Side-chain swaps in a minibinder against HssR

The target was the heme response regulator HssR from Alicyclobacillaceae, or possibly one domain of it. Its site combined a largely hydrophobic helical surface with a neighbouring loop and charged residues along the edge.

Target sequence: MTIKALLVEDEENFRQMLQVYLQANGISVIEAENGSQAKEILAQGNFDVIILDIMMPVMDGFAFLEQYTGTIPILVISAKSQTEDKLRGFQFGIDDYLTKPFDLRELVARIQVLVRRSNGNMEMERPMGTFLLDRDTWKLIVQGKEMILTPKEFEILDILFHRPERVFTRDELLIQVWGNEHDGDERVVDTHVKNIREKFRKAHITFSPIETVWGVGYRFGGSEK

Starting binder, 63 residues: SDEEEEEIKELIDEIDRLMRKYQMAQMIGDDEKREKYKKLLKKALEKLKEAMERKEREERRSQ

Folding the sequences together gives this model.
């Protein structure tokens, strides 16, 4: 069986060399030079995996991730860890990553794991196929609607979204979001959660972003009420 | 064969080493080394493709 990959990479020589190596290893490659071209190609075909090379300071890779609502697993290739850390908050579409310079055999192995895992993860749908976070602009796109969050609101959602099965206590959220400069009042978390919920309601979003777990704290939501 | 598998294994190791060097040259902006490793990589990748095709033909004949 041949794995079908969409390779998004703007450097022609690197892209072509990856394509040859991947094909030799049973991975059929369609090439895209940028996120816009990748979007056009995805509209016309199906793939088992997307390989996305993110370049600094080029924001094209981020623009693609912001708009991506599909379920195809994404392997991100990154030159810098700072961008990588922010992208880990995008649990929706970032399934694995590789830091340059990387071993080509590791690239192939990770692609194979992602394709197997995608088939096994069909029951756990990407809950946020319509949920995209942009860490550079503090923007959220939900169900095709753009929302602007305060930095604290964004960080709360990012923490919950990254670990959607975990319930976070108010103290945990306070420490992680307010960290070294917080005043120790856990109730500030409740206020920010309230504001996030109100922003979703005003935008007519039917998705409830945050679930209250009585006596414990908060978890990423996913149920319509 | 064992000799074909060893050849493929050695080619893969060489390509991995060359690709890391190519990536490093690209990152530091050394165009001269980038072109050097590009040429070496294209050669090694052609050899790997040919070796893999030979192995596939051999496997089909043994069916």
């Amino acid at each position: 069986m041949t794995i079908k990959a969409l390779l998004v990479e703007d450097e022609e020589n690197f892209r072509q060399m990856l394509q040859v190596y991947l094909q030799a290893n049973g991975i059929s490659v369609i090439e895209a030079e940028n996120g816009s071209q990748a979007k056009e190609i995805l509209a016309q075909g199906n793939f088992d995996v997307i390989i996305l090379d993110i370049m600094m300071p080029v924001m094209d890779g981020f623009a693609f991730l912001e708009q991506y609502t599909g379920t195809i697993p994404i392997l991100v290739i990154s030159a810098k860890s700072q961008t990588e850390d922010k992208l880990r908050g995008f649990q929706f579409g970032i399934d694995d990553y590789l830091t340059k310079p990387f071993d080509l055999r590791e690239l192939v192995a990770r692609i194979q794991v992602l394709v197997r895992r995608s088939n096994g993860n069909m029951e756990m749908e990407r809950p946020m196929g319509t949920f995209l976070l942009d860490r550079d602009t503090w923007k959220l796109i939900v169900q095709g609607k753009e929302m602007i969050l305060t930095p604290k609101e964004f960080e709360i959602l990012d923490i919950l979204f990254h670990r959607p099965e975990r319930v976070f206590t108010r103290d945990e959220l306070l420490i992680q979001v307010w960290g070294n400069e917080h005043d120790g009042d856990e109730r500030v978390v409740d206020t920010h959660v309230k504001n996030i919920r109100e922003k979703f309601r005003k935008a007519h979003i039917t998705f409830s972003p945050i679930e209250t777990v009585w006596g414990v704290g908060y978890r990423f939501g996913g149920s319509e009420k | 064969s064992d000799e074909e598998e060893e050849e493929i294994k050695e080619l893969i190791d060489e390509i991995d080493r060359l690709m890391r060097k190519y990536q490093m040259a690209q990152m530091i902006g050394d165009d001269e080394k980038r072109e050097k490793y590009k040429k070496l990589l294209k050669k090694a990748l052609e050899k790997l493709k040919e070796a893999m095709e030979r192995k596939e033909r051999e496997e089909r004949r043994s069916q």

The binder laid two helices across the site. The first reached target Phe14, Met17, Tyr21 and the stretch from Pro101 to Arg105, while the second ran from target Asn13 past Met17 and Val20 to Ala24. All structures and outcomes here were computed, not measured. Each candidate was made from the best design so far, called the parent, and compared with it.

1. Taken as a set, p.Ile15Asn, p.Arg20Tyr, p.Tyr22Glu and p.Leu45Ala appeared to disfavor predicted binding strongly. In the parent, binder Ile15 and Leu45 lay against target Tyr21, binder Tyr22 covered target Phe14 and Met17, and binder Arg20 paired with target Asp103. The candidate could not be placed reliably and was dropped. Putting polar groups against hydrophobic surface may have hurt, though no single swap could be blamed.

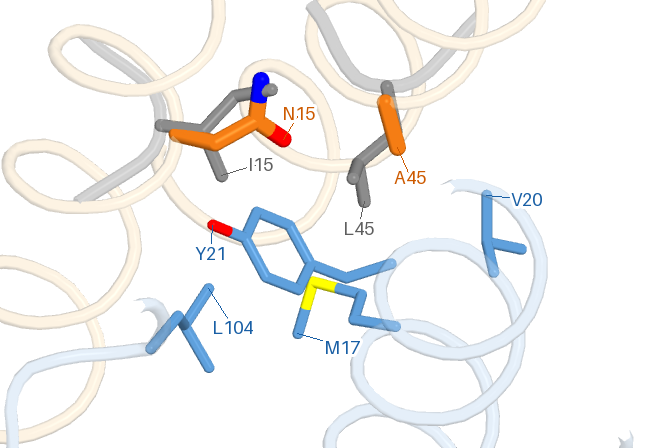
Binder p.Leu45Ala and p.Ile15Asn are overlaid on the parent's pose, with old side chains gray, new ones orange, and target Met17, Val20, Tyr21 and Leu104 blue. Only one of the repeated predictions is pictured each time, with dashes for its possible hydrogen bonds; only those that persist from model to model count as bonds in the text.

2. Given p.Asp16Glu and p.Arg20His, binding was expected to diminish. Binder Asp16 had formed a salt bridge with target Arg105 and a hydrogen bond to the Leu104 backbone, but sat near the like charge of target Asp103. Glutamate kept that charge, while histidine was probably a poor substitute for binder Arg20 in its salt bridge to the same aspartate. The new pose was too uncertain to check this, and the parent stayed.

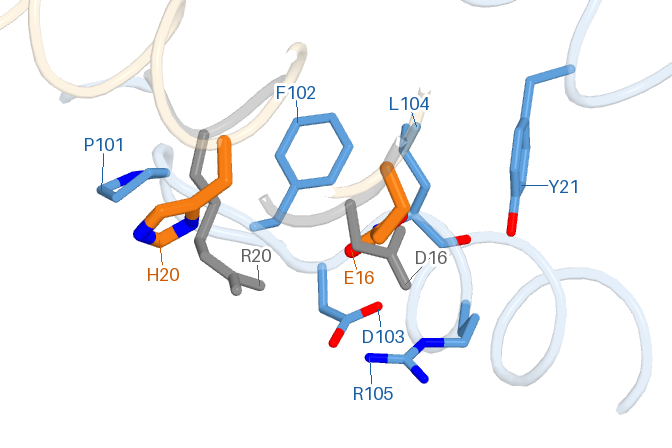
Binder p.Asp16Glu and p.Arg20His are shown with target Tyr21 and Pro101 through Arg105.

3. The predicted effect of p.Asp16Val and p.Lys42Phe on binding was strongly positive. Binder Val16 gave up the aspartate's salt bridge and hydrogen bond but still rested on target Arg105, with no negative charge beside Asp103. Binder Lys42 had made no lasting contact, whereas Phe42 lay against target Asn13, Gln16 and Met17. Relief of repulsion, new aromatic packing or both could have accounted for the gain. Both swaps were carried forward.

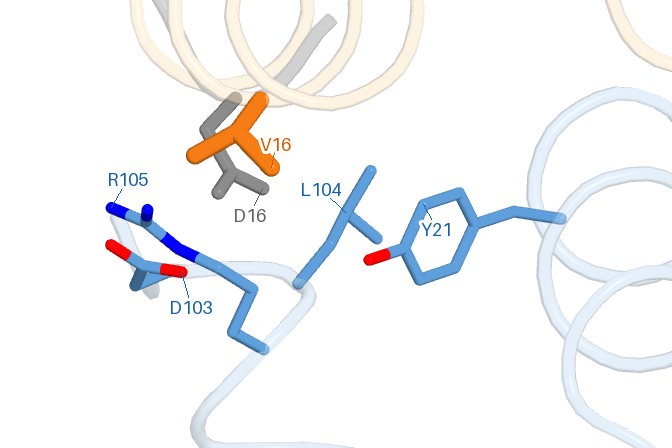
Binder p.Asp16Val is shown with target Tyr21, Asp103, Leu104 and Arg105.

4. The takeaway for p.Met19Gly, p.Arg20Gln, p.Lys38Arg and p.Phe42Asn was that predicted binding deteriorated sharply. Binder Met19 had nestled among target Phe14, Met17 and Leu104, but glycine only grazed Met17. Binder Asn42 likewise kept little of the ring's packing. Binder position 20 shifted from target Pro101 to Phe102 and Asp103, and position 38 stayed on target Asn13. Removing two large hydrophobic side chains seemed the likeliest cause, and the parent was kept.

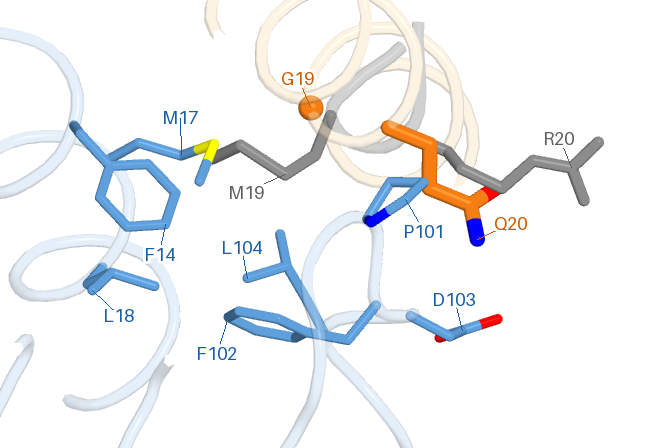
Binder p.Arg20Gln and p.Met19Gly are shown with target Phe14, Met17 and Pro101 through Leu104.

5. The complex bearing p.Met27Tyr, p.Phe42Met and p.Leu45Phe was predicted to be much looser than the parent's. Binder Met27 had leaned on target Lys100 and Pro101, while binder Phe42 and Leu45 shared target Met17. The new rings may have crowded these surfaces, or the ring at 42 may have been missed, but no trustworthy pose emerged to decide the matter. None of the swaps was retained.

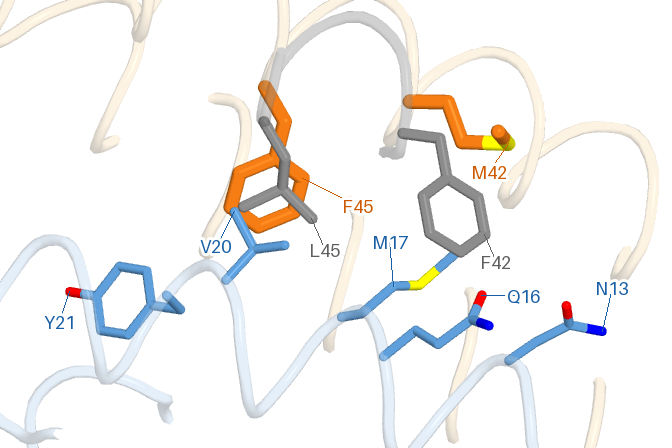
Binder p.Leu45Phe and p.Phe42Met are shown with target Asn13, Gln16, Met17, Val20 and Tyr21.

6. Taken together, p.Tyr22Gln, p.Lys38Pro, p.Leu45Tyr and p.Leu48Met appeared to weigh heavily against modelled binding. Binder Tyr22 had covered target Phe14, and the three second-helix residues had lined the target from Asn13 to Ala24. The new contacts could not be established. Proline, which lacks a backbone amide hydrogen, may have disturbed the helix, and tyrosine may have been too bulky at 45. The parent stood.

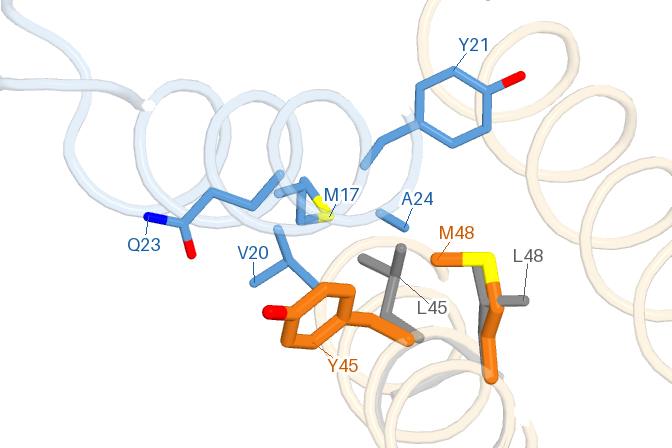
Binder p.Leu45Tyr and p.Leu48Met are overlaid on the parent's pose near target Met17, Val20, Tyr21 and Ala24.

7. Given p.Ile12Trp, p.Ile15Leu, p.Met19Asp and p.Gln26Asn, much weaker binding was expected. In the parent, binder Ile12 and Gln26 only brushed the target, and Ile15 rested on target Tyr21. The chief suspect was binder Asp19, since burying a carboxylate among target Phe14, Met17 and Leu104 would cost it its hydration. No dependable pose was available to support that inference, and the candidate was set aside.

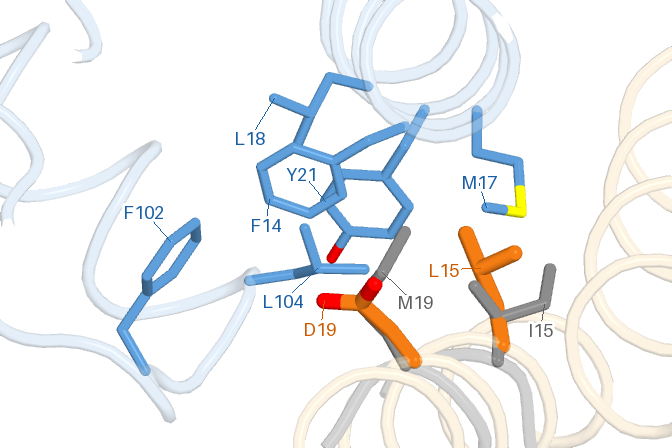
Binder p.Met19Asp and p.Ile15Leu are overlaid on the parent's pose near target Phe14, Met17, Tyr21 and Leu104.

8. The computed effect of p.Ile15Glu, p.Val16Phe and p.Leu41Lys on binding was strongly negative. The three original binder side chains had contacted target Tyr21, Arg105 and Met17, respectively. The candidate found no convincing placement, perhaps because charges had replaced nonpolar packing and a large ring had replaced the compact valine. The parent was unchanged.

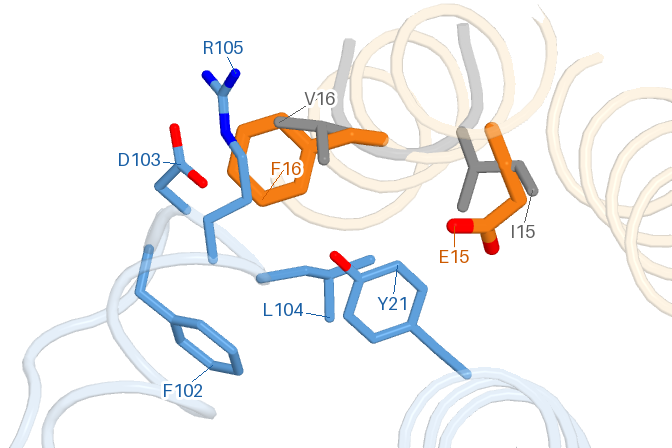
Binder p.Val16Phe and p.Ile15Glu are overlaid on the parent's pose near target Tyr21 and Phe102 through Arg105.

9. For p.Ile12Gly, p.Tyr22Arg and p.Met52Phe, the upshot was a steep fall in predicted binding. Binder Ile12 and Met52 had made only glancing contacts, but Tyr22 had covered target Phe14 and Met17 and hydrogen-bonded to Glu11. Arginine may have suited that patch poorly, and glycine may have loosened the first helix. The pose was unresolved, and the swaps were discarded.

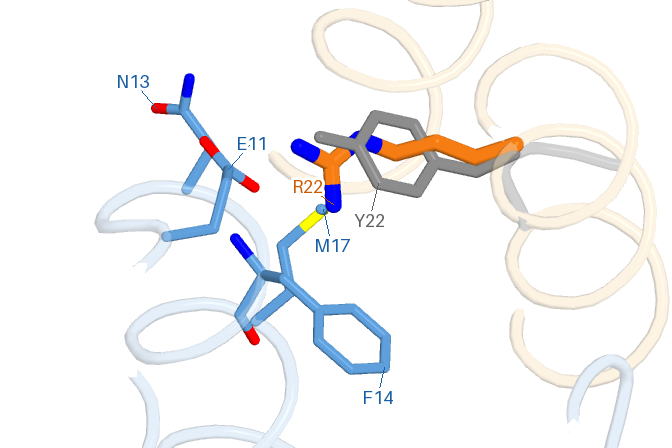
Binder p.Tyr22Arg is overlaid on the parent's pose near target Glu11, Asn13, Phe14 and Met17.

10. With p.Met19Gln, p.Tyr22Met, p.Leu45Phe and p.Leu48Met, the modelled complex was likely far looser than the parent's. Binder Met19, Tyr22 and Leu45 had all converged on target Met17, with binder Leu48 further along on target Ala24. Glutamine is close to methionine in size, so any harm at 19 plausibly came from polarity. Without a reliable pose this remained conjecture, and the parent was retained.

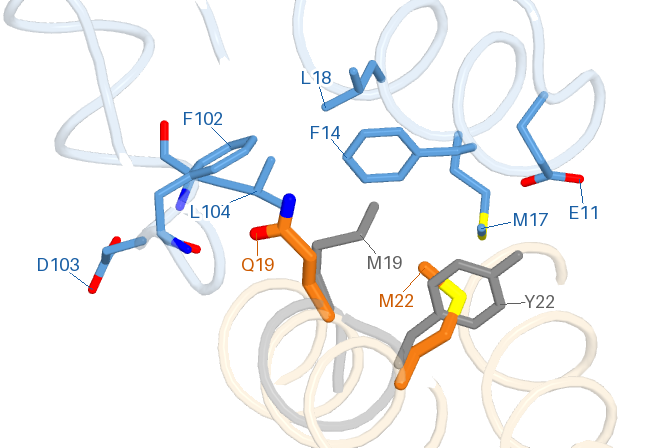
Binder p.Met19Gln and p.Tyr22Met are overlaid on the parent's pose near target Glu11, Phe14, Met17 and Leu104.

11. Taken as a group, p.Glu6Met, p.Ile12Lys, p.Met19Tyr and p.Leu45Ala appeared to favor predicted binding. Binder Tyr19 kept methionine's partners and also reached target Phe102. Where binder Ile12 had skimmed target Tyr21, lysine lay along Tyr21 and Ala24 and hydrogen-bonded to Asn25. Binder Ala45 retained only target Met17, but binder Leu48 and Lys49 now met target Val20, and position 6 stayed off the interface. The new packing apparently outweighed the losses, which included binder Asp13's salt bridge to target Arg105 and binder Tyr22's hydrogen bond to target Glu11. All four swaps entered the parent, with no way to credit one alone.

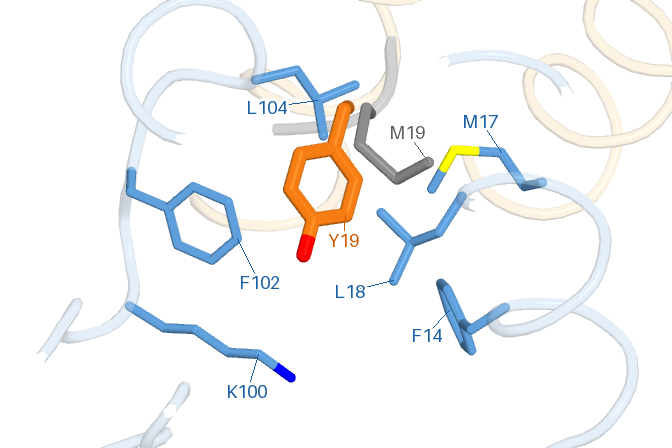
Binder p.Met19Tyr is shown with target Phe14, Met17, Phe102 and Leu104.

12. Given p.Lys12Thr, p.Lys38Gln and p.Lys49Glu, binding was expected to be essentially unaltered. Binder Thr12 held on to target Tyr21 but lost Ala24 and the hydrogen bond to Asn25. Binder Gln38 picked up faint contact with target Glu11 and Asn13, and binder position 49 stayed on target Val20 despite its reversed charge. Neither that hydrogen bond nor these positive charges seemed essential. The parent remained in place.

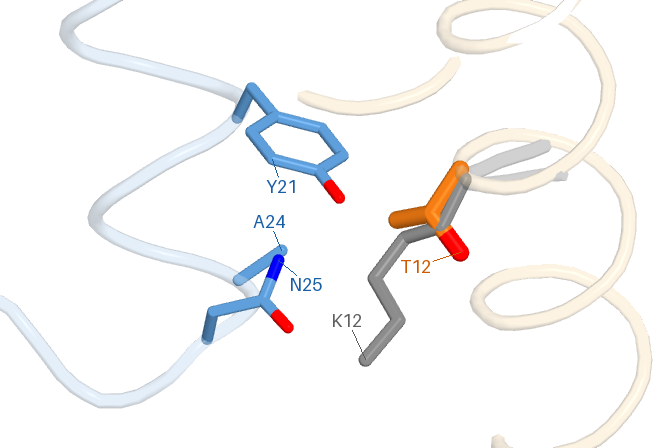
Binder p.Lys12Thr is shown with target Tyr21, Ala24 and Asn25.

13. The effect of p.Tyr22Asp, p.Lys38Leu and p.Phe42Trp on modelled binding was markedly negative. In this parent, binder Phe42 sat against target Asn13, Phe14 and Met17, whereas tryptophan merely grazed target Gln16, suggesting that the larger ring did not fit. Binder positions 22 and 38 had no persistent contact before or after, so contacts could not explain any part they played. The candidate was dropped.

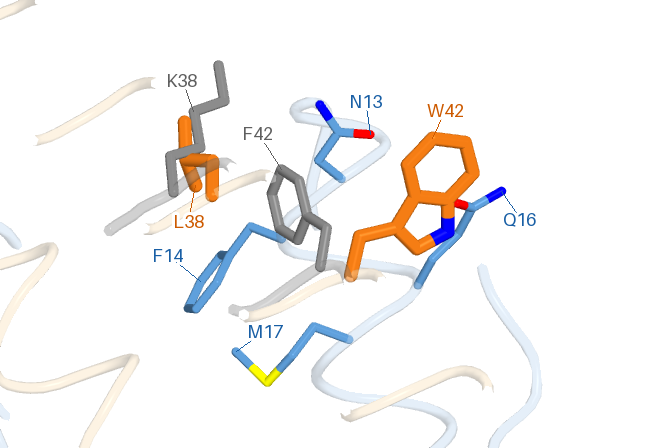
Binder p.Phe42Trp and p.Lys38Leu are shown with target Asn13, Phe14, Gln16 and Met17.

14. The takeaway for p.Val16Met, p.Gln23Met and p.Ala45Asp was a large loss of predicted binding. Binder Gln23 had hydrogen-bonded to the backbone of target Phe102, which a methionine side chain cannot do. Aspartate put a charge where binder Ala45 had touched target Met17, and a longer chain replaced binder Val16 beside target Tyr21 and Arg105. Any of these could have hurt, and the pose was too doubtful to say more. The parent carried on.

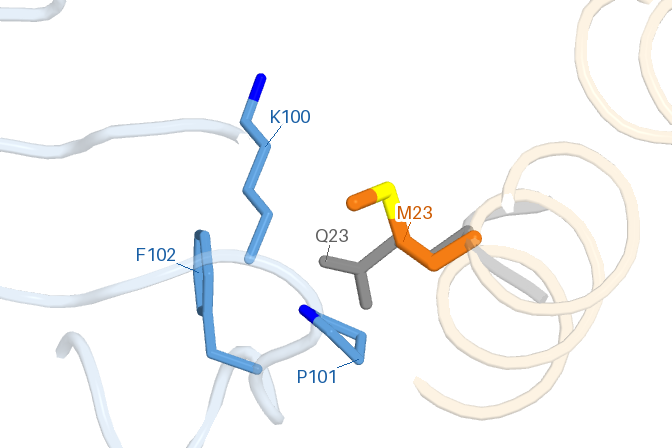
Binder p.Gln23Met is overlaid on the parent's pose near target Lys100, Pro101 and Phe102.

15. The complex formed by the binder bearing p.Arg17Met, p.Leu18Phe and p.Met52Leu was predicted to be tighter than the parent's. Binder positions 17 and 18 made no sustained target contact in either design, and binder Leu52 lay on target Gln23 and Ala24 as methionine had. The contacts did not explain the gain, though a change in the binder's own packing was conceivable. This candidate became the parent.

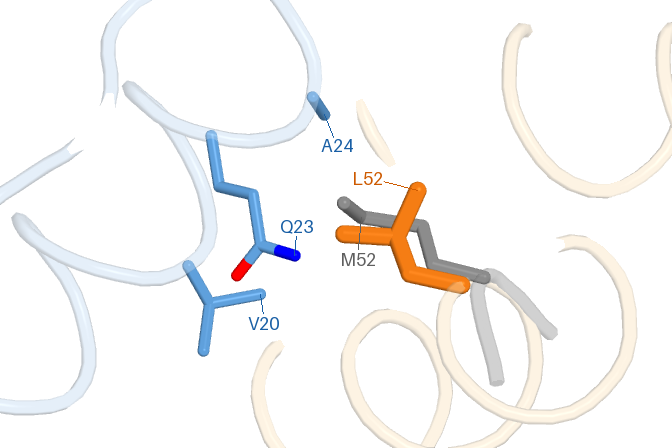
Binder p.Met52Leu is shown with target Val20, Gln23 and Ala24.

16. Given p.Val16Gln, p.Tyr22Ser and p.Leu41Tyr, greatly diminished binding was expected. Binder Gln16 left target Tyr21 and Arg105 for Asp103 and Leu104, hydrogen-bonding to the latter's backbone, while binder Gln23 lost its bond to target Phe102. Binder Tyr41 kept leucine's contact with target Met17, but binder positions 22 and 42 both came off target Phe14. The new hydrogen bond apparently could not repay these losses, and the parent was kept.

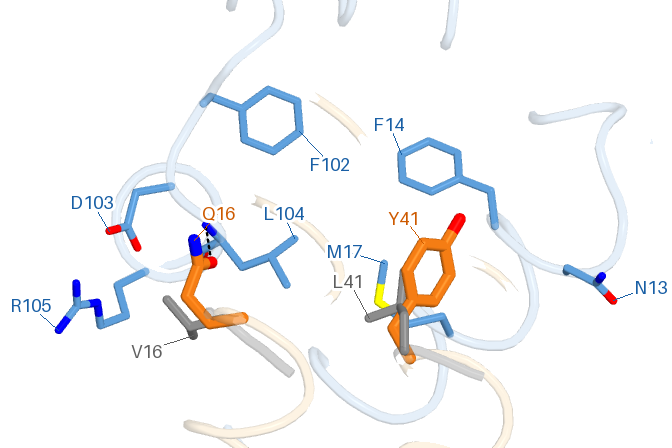
Binder p.Val16Gln and p.Leu41Tyr are shown with target Phe14, Met17 and Phe102 through Arg105.

17. The predicted effect of p.Tyr22Asp, p.Gln23His, p.Met24Arg and p.Leu41Gln on binding was severely negative. Binder Asp22 lost the tyrosine's contact with target Phe14, and binder Gln41 scarcely reached target Met17. Binder His23 still touched target Pro101 but lacked the bond to the Phe102 backbone, while binder position 24 remained out of contact. Binder Tyr19 and Met27 also let go of that target loop. Weaker packing on both helix and loop probably contributed, and the swaps were not adopted.

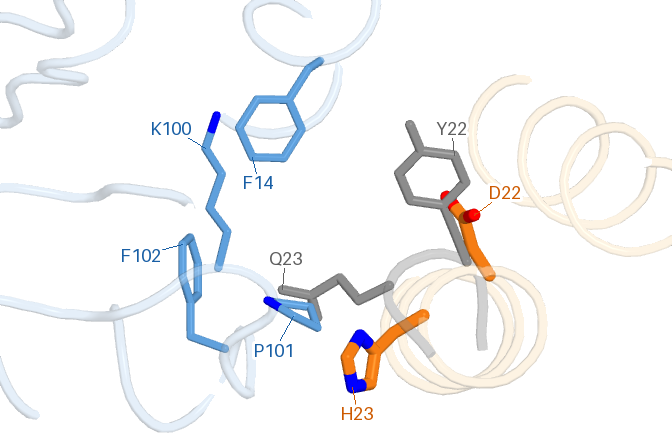
Binder p.Gln23His and p.Tyr22Asp are shown with target Phe14, Lys100, Pro101 and Phe102.

The best design overall was candidate 15, predicted to bind far better than the start and modelled with a confident interface. It carried p.Glu6Met, p.Ile12Lys, p.Asp16Val, p.Arg17Met, p.Leu18Phe, p.Met19Tyr, p.Lys42Phe, p.Leu45Ala and p.Met52Leu.

Final binder: SDEEEMEIKELKDEIVMFYRKYQMAQMIGDDEKREKYKKLLFKAAEKLKEALERKEREERRSQ

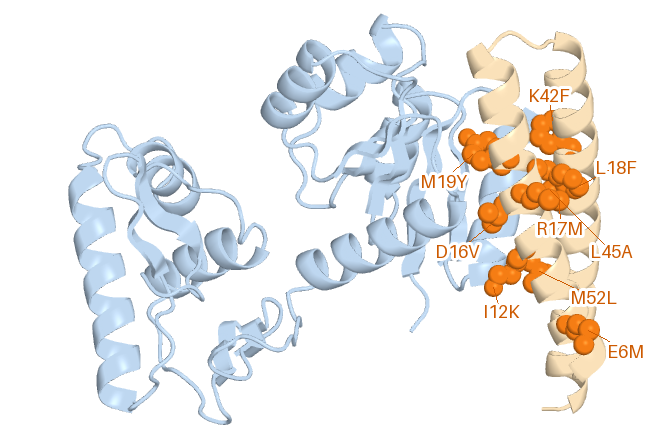
The whole final complex is shown with the target pale blue, the binder pale orange and the side chains that differ from the start as orange spheres.

The predictions favored well-fitted hydrophobic cover over target Phe14, Met17, Tyr21 and Leu104, although swaps always came in groups, so each positional preference was an inference. On the binder, that meant aromatic Tyr19, Tyr22 and Phe42, supported by aliphatic Ile15 and Leu41. It also meant a compact, uncharged valine at 16, beside target Tyr21 and Arg105, and alanine or leucine at 45. At the target loop, the predictions favored binder Gln23 for its hydrogen bond to the Phe102 backbone, with binder Met27 on target Pro101. At the other end, binder Leu48 and Leu52 covered the surface around target Ala24, while binder positions 12, 38 and 49 tolerated other polar residues.

The predictions ran against binders with glycine, aspartate or glutamine at 19, polar or charged residues at 15 and 41, a ring or a charge at 45, or any tested replacement of Tyr22, Gln23 or Phe42. The starting salt bridges appeared dispensable, since the most favored design kept none of them.